# Fitting a minibinder to a helical surface of a DUF4262 protein

The surface covered by this binder is built mainly from helices, with adjoining loops. It combines hydrophobic side chains, which a partner can shield from water, with charged groups that need water or a polar partner. It belongs to the target, a DUF4262 domain-containing protein from Actinophytocola sp.

Target sequence: MCEICDGKTYEQARREMFARIAEHDYTKVSVRGEEEGDVIHPGVTYSVGLWAVHSAPELIVVGARGHAYEVVDAYARRVVSGERFRSGRLYRSFFGGVPALLQEVDRNQYDEWLCSAFQLYPDGDFPVLQLVWPNCYGSWPWEPGWEHCEPQPVLTATGMPDVDLPLPRRAG

Starting 75-residue minibinder: GRSEEELRAEARRLAEEVLEELREELARRSGSSSRSSEADVELVEAAISKSGTRAFFLVKYKNGKGRLIVVALSQ

Co-folded model of the target and the binder:
Amino acid sequence: MCEICDGKTYEQARREMFARIAEHDYTKVSVRGEEEGDVIHPGVTYSVGLWAVHSAPELIVVGARGHAYEVVDAYARRVVSGERFRSGRLYRSFFGGVPALLQEVDRNQYDEWLCSAFQLYPDGDFPVLQLVWPNCYGSWPWEPGWEHCEPQPVLTATGMPDVDLPLPRRAG
Amino acid sequence: GRSEEELRAEARRLAEEVLEELREELARRSGSSSRSSEADVELVEAAISKSGTRAFFLVKYKNGKGRLIVVALSQ
């Protein structure tokens, strides 16, 4: 169960979230990654408000320490300016020319990964895109050899992207 | 632009209007015109976006389920 379901904290957090969204069109939620024994739980950063205010999907980024906050802001600014993005397409404008995939998030993933978004969307009726990128070795998260990197689970029903494979590899 | 206080007052007025329409819709679907069902839906949060173009209302139905309602404010 997400931390926001705590009654006292839930109401305060919800009110504060509404205030931020009313003022800024969206807010960002970040959950720090952690290690539990040998298991690494990746951090996440996602937007809340873009759907309500701009009729655009929220964005979630899994992993991307140091860059996630800026990437979500960049996406949000482009959405606010009127740009719209599609699931299943590659974009090179988020990570300095590195190809990244925008992938629709499966609704069954919302409870685990987007817990605070339910403060604004309690029925879970909002679209989400995940920005997925290859690691510095050129591998995508679903490819062999990823197991030694911070996990980047792909938040589809299967863990695989909904596009024809293979995708371009990161140069270098 | 409108002051923060004016936007809040407008949000409250719109919320009352939205709740009335929701209650009428619920009554219509059930075949009842009873107004005694004031607990069928209640307002939890309301706000208007900084641009004044969108209002959003968090409501809660009798069964405990919540929903966000978004209204475009023309002008």
């Amino acid at each position: 169960m997400c931390e926001i379901c705590d009654g006292k904290t839930y109401e305060q957090a919800r009110r504060e979230m509404f205030a931020r969204i009313a003022e800024h069109d969206y807010t960002k939620v970040s959950v720090r990654g952690e290690e539990e024994g040998d298991v690494i739980h990746p951090g996440v950063t996602y937007s809340v408000g873009l759907w309500a205010v701009h009729s655009a999907p929220e964005l979630i980024v899994v992993g991307a320490r140091g860059h996630a906050y800026e990437v979500v802001d960049a996406y949000a600014r482009r959405v606010v300016s009127g740009e719209r993005f599609r699931s299943g397409r590659l974009y090179r404008s988020f990570f300095g020319g590195v190809p990244a995939l925008l992938q629709e998030v499966d609704r069954n993933q919302y409870d685990e990964w987007l817990c605070s978004a339910f403060q604004l969307y309690p029925d879970g009726d909002f679209p989400v895109l995940q920005l997925v990128w290859p690691n510095c070795y050129g591998s995508w998260p679903w490819e062999p050899g990823w197991e030694h990197c911070e996990p980047q689970p792909v938040l589809t029903a299967t863990g695989m992207p909904d596009v024809d494979l293979p995708l371009p590899r990161r140069a270098g | 632009g409108r002051s923060e206080e004016e936007l809040r007052a407008e949000a409250r007025r719109l919320a009352e209007e939205v709740l009335e329409e929701l209650r009428e819709e619920l009554a219509r679907r059930s075949g009842s015109s009873s107004r005694s069902s004031e607990a069928d839906v209640e307002l939890v949060e309301a706000a208007i976006s900084k641009s004044g173009t969108r209002a959003f209302f968090l409501v809660k139905y009798k069964n405990g389920k919540g929903r966000l309602i978004v209204v475009a404010l023309s002008q």

All structures here are computed, and every verdict on binding is a prediction from a modelled interface, not a measurement.

The binder presents three strands and a loop. On strand 1, E45 forms salt bridges with target R14 and R15, while K50 in the loop makes a backbone hydrogen bond with target A22. On strand 2, R54 hydrogen-bonds to target A52, V53 and S55. Binder F56 and L58, joined by L68 from strand 3, gather around target F18.

Each candidate adds mutations to the working design, the best binder so far, and is compared with it.

## Strands 1 and 2 against the target helix

E45K+A47I is predicted to bind far worse than the starting design. Lysine puts a positive charge where glutamate paired with target R14 and R15, so repulsion is a plausible cause. Isoleucine also adds bulk where alanine grazed target F18 and A22. The candidate has no reliable bound position, leaving its new contacts unknown.

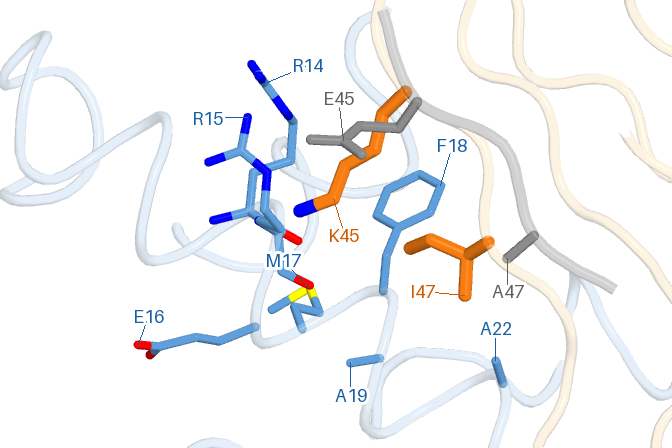
E45K+A47I laid onto the earlier pose near target R14, R15 and F18, with old side chains gray, new ones orange and target residues blue. Each close-up shows one of several predicted models, with close polar atoms joined by dashes; the discussion ignores those that don't recur across predictions.

With K50V+F56W, predicted affinity falls sharply. Binder F56 rested against target F18, I21 and A22, and the larger tryptophan may not fit there. Valine could keep the backbone hydrogen bond of K50, but perhaps not its contact with target E23. No dependable complex emerges to check either idea.

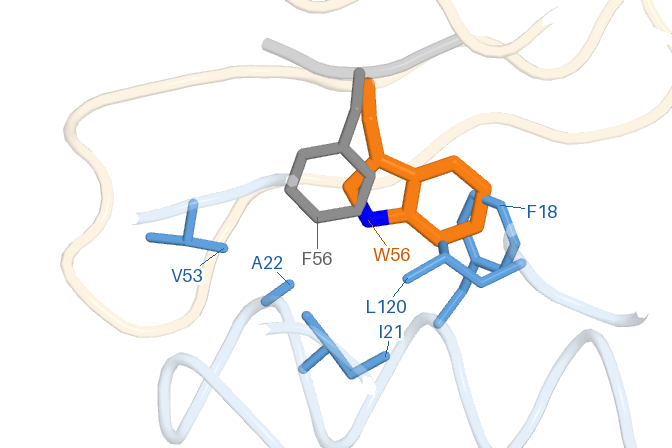
F56W laid onto the earlier pose beside target F18, I21 and A22.

A46L+F56A+F57I scores above the starting design and becomes the working design. A56 still meets target F18 and A22 but gives up target I21. L46 only brushes target R15, and position 57 makes no lasting contact before or after.

The binder also shifts: A47 settles against target R15 and A19, and S49 against target A22. In exchange, K50 loses its contacts with target A22 and E23, and R54 its bond to the target A52 backbone. Removing the ring at 56 may let the sheet sit closer to the helix, although none of these mutations is tested alone.

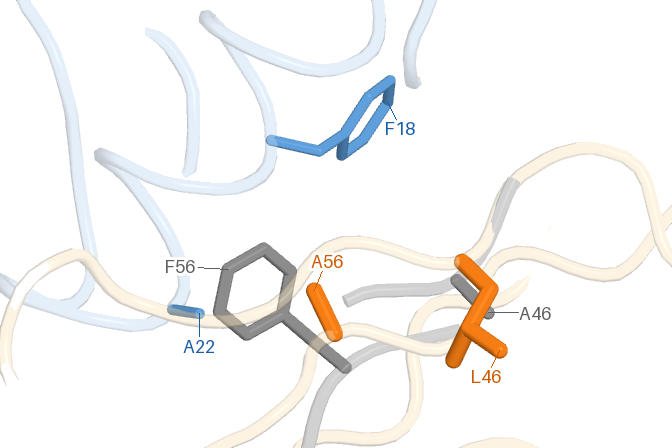
F56A and A46L with target F18 and A22, the old binder laid onto the new pose.

E45L+L46E+A47W scores far below the new working design and cannot be placed with confidence. Leucine cannot replace the salt bridges of E45, and tryptophan probably crowds the space A47 fills against target R15, F18 and A19. A glutamate one position along evidently does not compensate; neighbouring side chains on a strand usually point opposite ways.

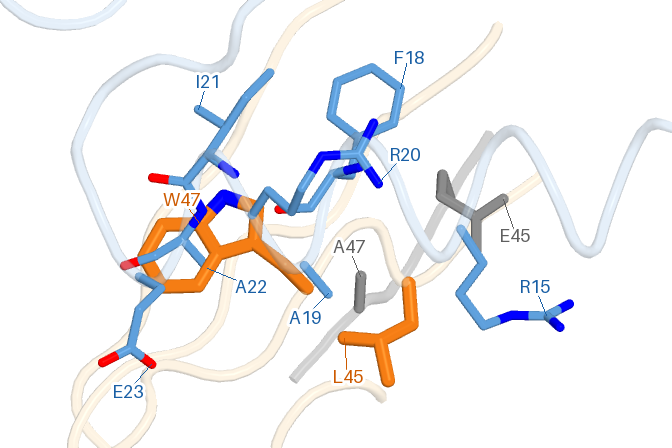
A47W and E45L laid onto the earlier pose near target R15, F18 and A19.

Predicted affinity drops steeply with E45S+A47N, and the binding geometry is unresolved. Serine is short and neutral, a poor substitute opposite target R14 and R15. Asparagine brings a polar amide to the close contact with target F18 and A19, where it may lack hydrogen-bond partners.

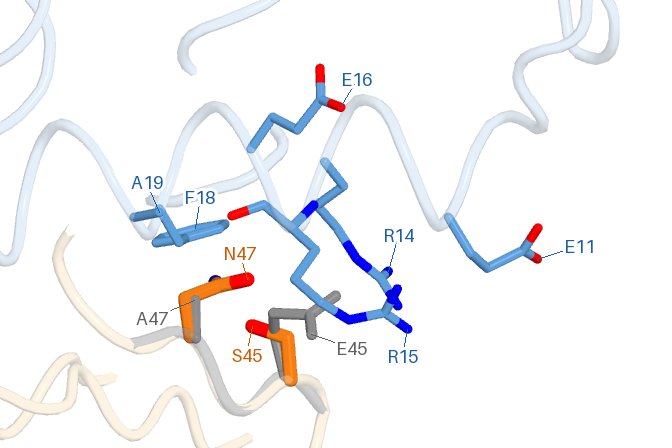
A47N and E45S laid onto the earlier pose near target R14, R15, F18 and A19.

## The loop and its flanking strands

L46E+R54W is predicted to bind much worse, with no trustworthy pose. In the working design, R54 hydrogen-bonds to the target A22 backbone and forms a salt bridge with target D25. Tryptophan lacks that charge, which seems more consequential than changing the faint contact between L46 and target R15.

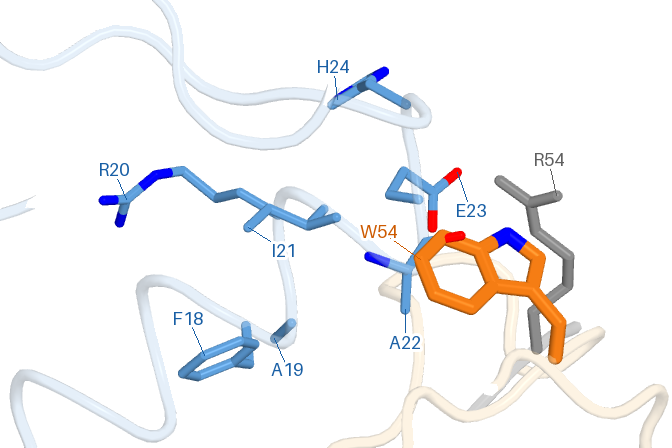
R54W laid onto the earlier pose beside target A22, E23 and H24.

The loop candidate S49K+S51N scores far below the working design. Both serines hydrogen-bond to target E23, and S49 also lies against target A22. Lysine might seem a natural partner for glutamate, but this close approach may suit short hydroxyl side chains. The new contacts cannot be assigned.

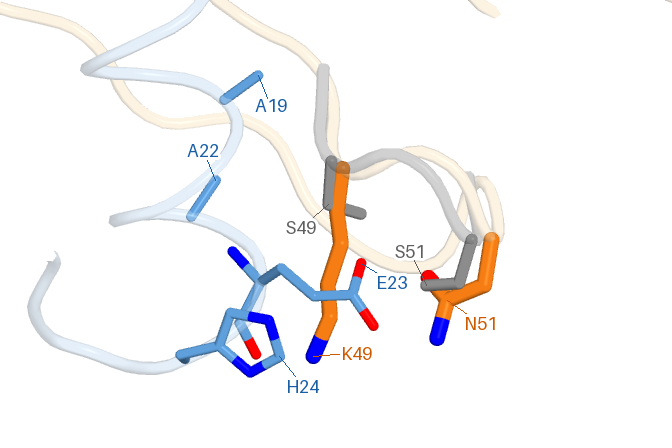
S49K+S51N laid onto the earlier pose near target A22 and E23.

For E45A+L46M, predicted affinity falls a long way and the binder finds no settled position. Alanine removes the carboxylate facing target R14 and R15, along with much of the side chain that lay against target F18. Because L46 contributes little contact, the change at 45 is the likelier cause.

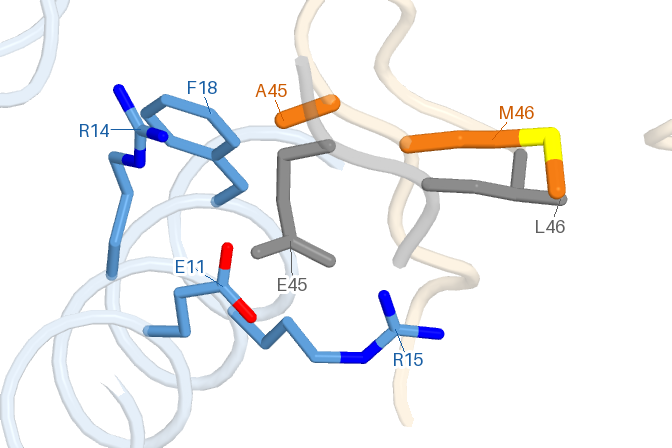
E45A+L46M with target R14, R15 and F18.

E45Q+S49G is predicted to bind far worse. Glutamine keeps the shape of glutamate but cannot form salt bridges with target R14 and R15. Glycine removes the hydroxyl that bonded to target E23 and may loosen the loop. Either loss could explain the absence of a convincing complex.

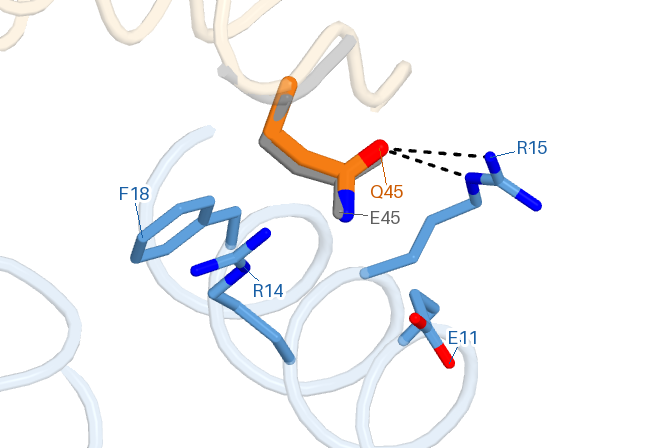
E45Q with target R14, R15 and F18.

## Across the sheet to strand 3

L46Y+V70T scores much below the working design, and its placement is uncertain. L46 only skims target R15, as V70 does target A22, so the old contacts do not explain so large a loss. A lightly contacting position is not necessarily free to change.

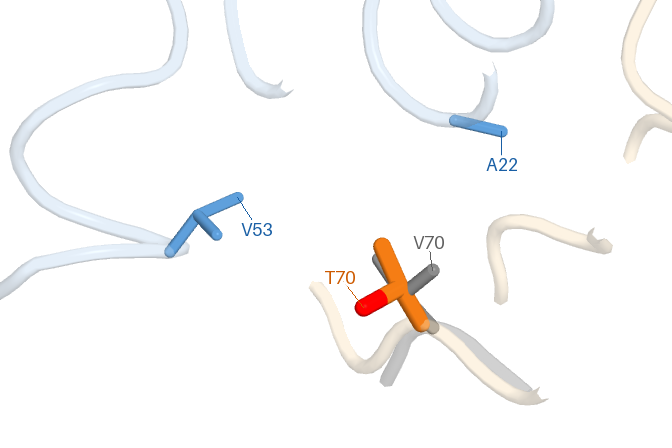
V70T with target A22 and V53.

E45Y+R54M+K65R brings a large fall in predicted affinity, with no clear binding mode. It removes the charges that paired E45 with target R14 and R15, and R54 with target D25. Those losses probably outweigh the conservative change at K65, which only just reaches target D123 and D125.

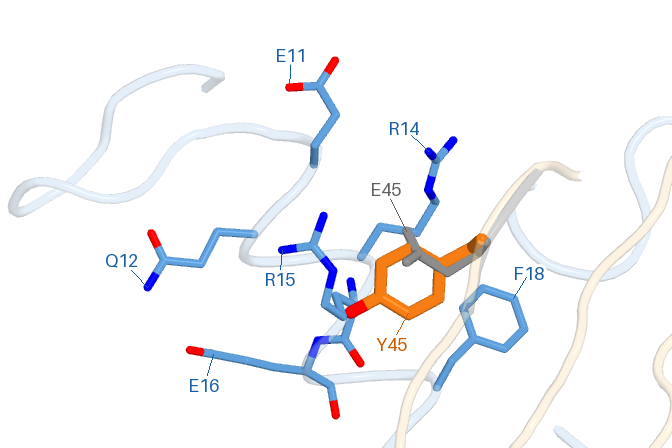
E45Y laid onto the earlier pose near target R14, R15 and F18.

A47K+K60A+V70A is predicted to bind much worse and yields no reliable arrangement. Lysine puts a long, positive side chain where alanine fitted against target R15, F18 and A19, inviting both crowding and repulsion. K60 had no persistent contact and V70 only a marginal one, making position 47 the main suspect.

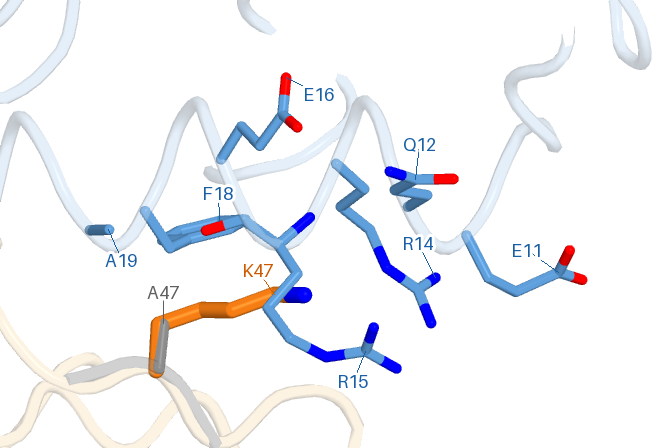
A47K laid onto the earlier pose near target R15, F18 and A19.

A55L+G66W scores far below the working design. Here the complex remains interpretable: L55 grazes target A22 just as alanine did, and W66 leans on target P122, where glycine lightly touched target L120 and P122. Elsewhere, A47 loses its contact with target R15. The added bulk may disturb how the sheet sits, costing more than the new contact returns.

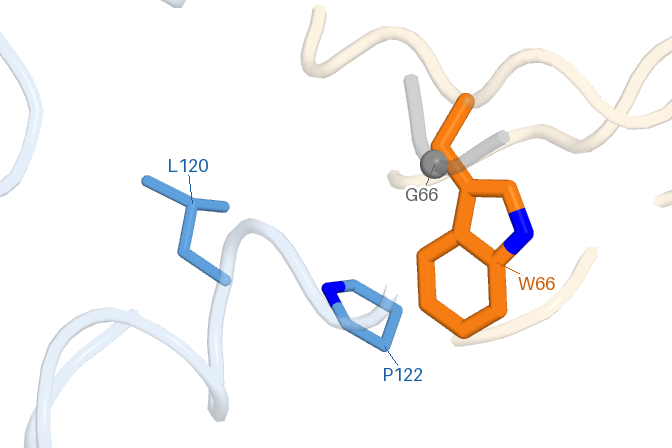
G66W with target L120 and P122.

With E45D+S51D, predicted affinity falls heavily and no pose is well supported. Aspartate keeps the charge at 45 but is one carbon shorter, so it may reach target R14 and R15 poorly. At 51 it replaces a hydrogen-bond donor with a negative charge beside target E23, which could be damaging by itself.

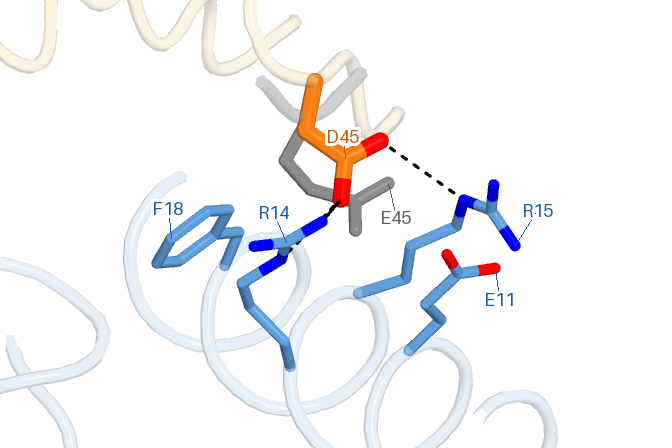
E45D with target R14, R15 and F18.

V44A+G66Q is predicted to bind better, and both mutations are carried forward. Q66 hydrogen-bonds to the backbone of target Q119 and L120 and rests against target P122, a region glycine scarcely reached. Position 44 trades a backbone hydrogen bond to target R14 for a glancing contact. The contacts point to glutamine as the source of the gain, though its effect is not isolated.

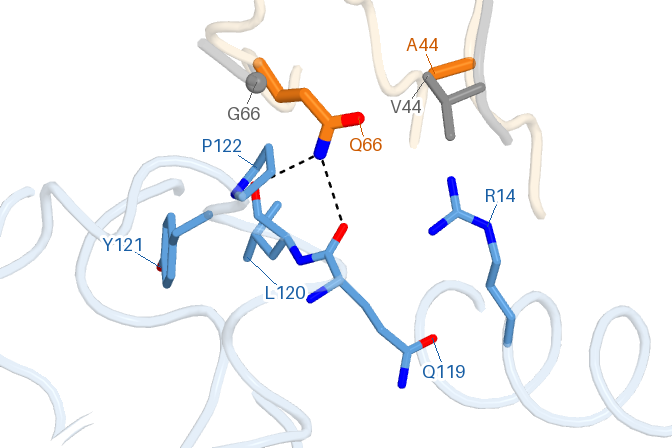
G66Q and V44A with target R14, Q119, L120 and P122.

## The polar rim and its surroundings

S49N+R54K+Q66M scores far below this working design, without a credible docked structure. Methionine cannot make the side-chain hydrogen bonds of Q66. Lysine keeps the charge of R54 but may not span target D25 and the backbone of target A22 and E23 as arginine does. Asparagine may also upset the fit of S49 against target A22 and E23.

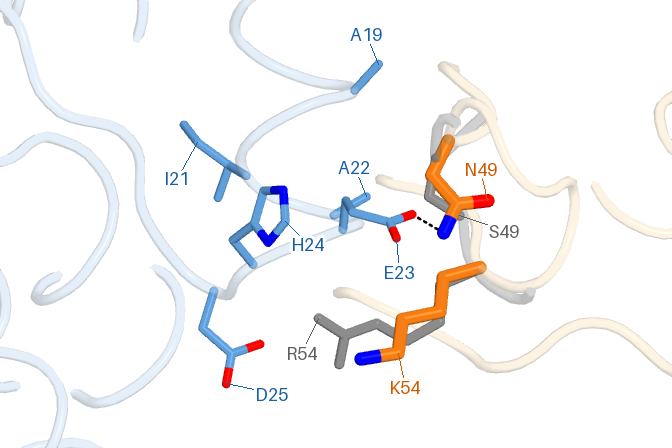
R54K and S49N with target A22, E23 and D25.

Predicted affinity rises with E21R+K60R, which becomes the working design. Neither position 21, in the binder's helix, nor position 60, on strand 2, holds a steady target contact before or after. The contacts therefore do not explain the gain; an effect of overall charge or of the binder's own fold is possible.

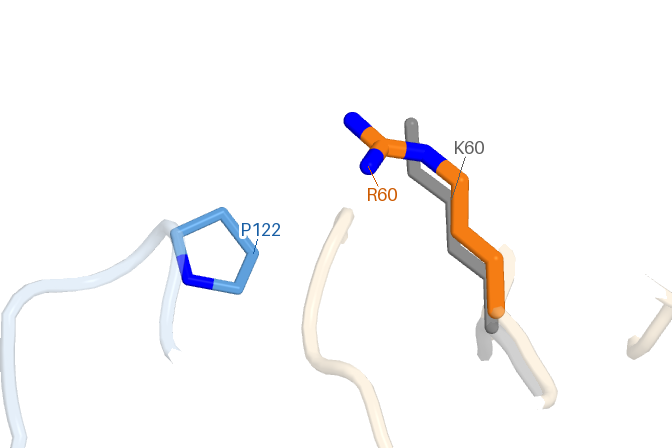
K60R with target P122.

R54H+A55V+K65R is predicted to bind far worse, and its orientation is unresolved. Histidine is shorter than arginine and mostly neutral, so it probably gives up the salt bridge to target D25. Valine adds bulk near target A22, and arginine may alter the salt bridges that K65 now makes with target D123 and D125.

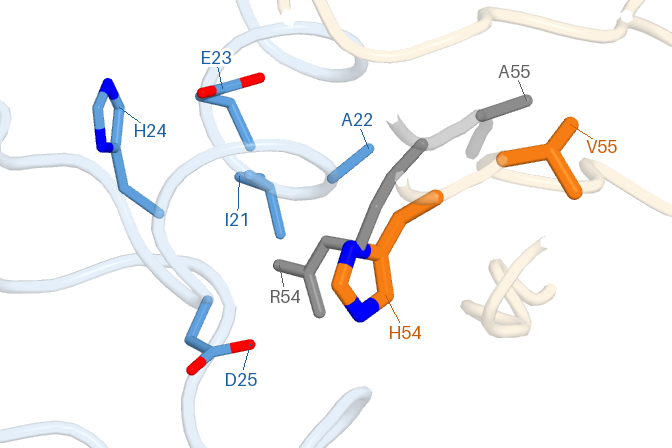
R54H and A55V with target A22, E23 and D25.

## The interface as a whole

The best design carries E21R+V44A+A46L+F56A+F57I+K60R+G66Q. It is predicted to bind far better than the starting design, and its interface is modelled with confidence.

Final sequence: GRSEEELRAEARRLAEEVLERLREELARRSGSSSRSSEADVELAELAISKSGTRAAILVRYKNGKQRLIVVALSQ

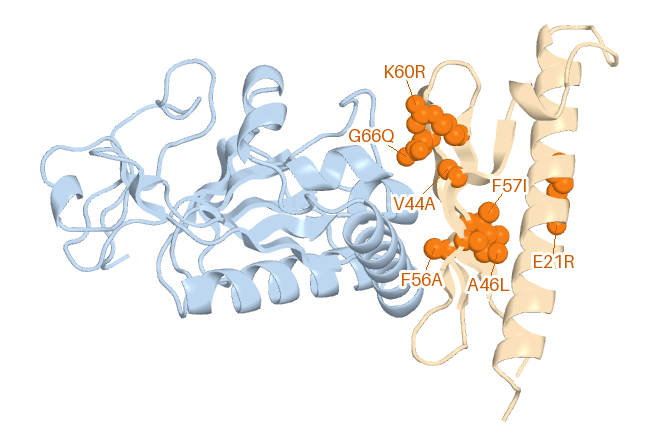
The final complex, with the target pale blue, the binder pale orange and side chains that differ from the start as orange spheres.

The predictions favor small side chains facing the target helix, with polar contacts around them. Because every candidate combines mutations, the preferences at single positions remain inferences.

At the centre, binder A47 and A56 fit against the stretch from target R15 to A22, while binder L58 and L68 supply hydrophobic cover for target F18. Around them, the models favor glutamate at binder 45 for target R14 and R15, serines at 49 and 51 for target E23, and arginine at 54 for target D25 and the nearby backbone. On strand 3, lysine at 65 complements target D123 and D125, and glutamine at 66 offers an amide to the backbone of target Q119 and L120.

The predictions argue against enlarging binder position 47, placing tryptophan at 54, 56 or 66, and replacing the loop serines. Every candidate that alters binder E45 or R54 scores far lower, even when the charge is kept, which suggests that this surface needs the appropriate reach and shape as well as a complementary charge.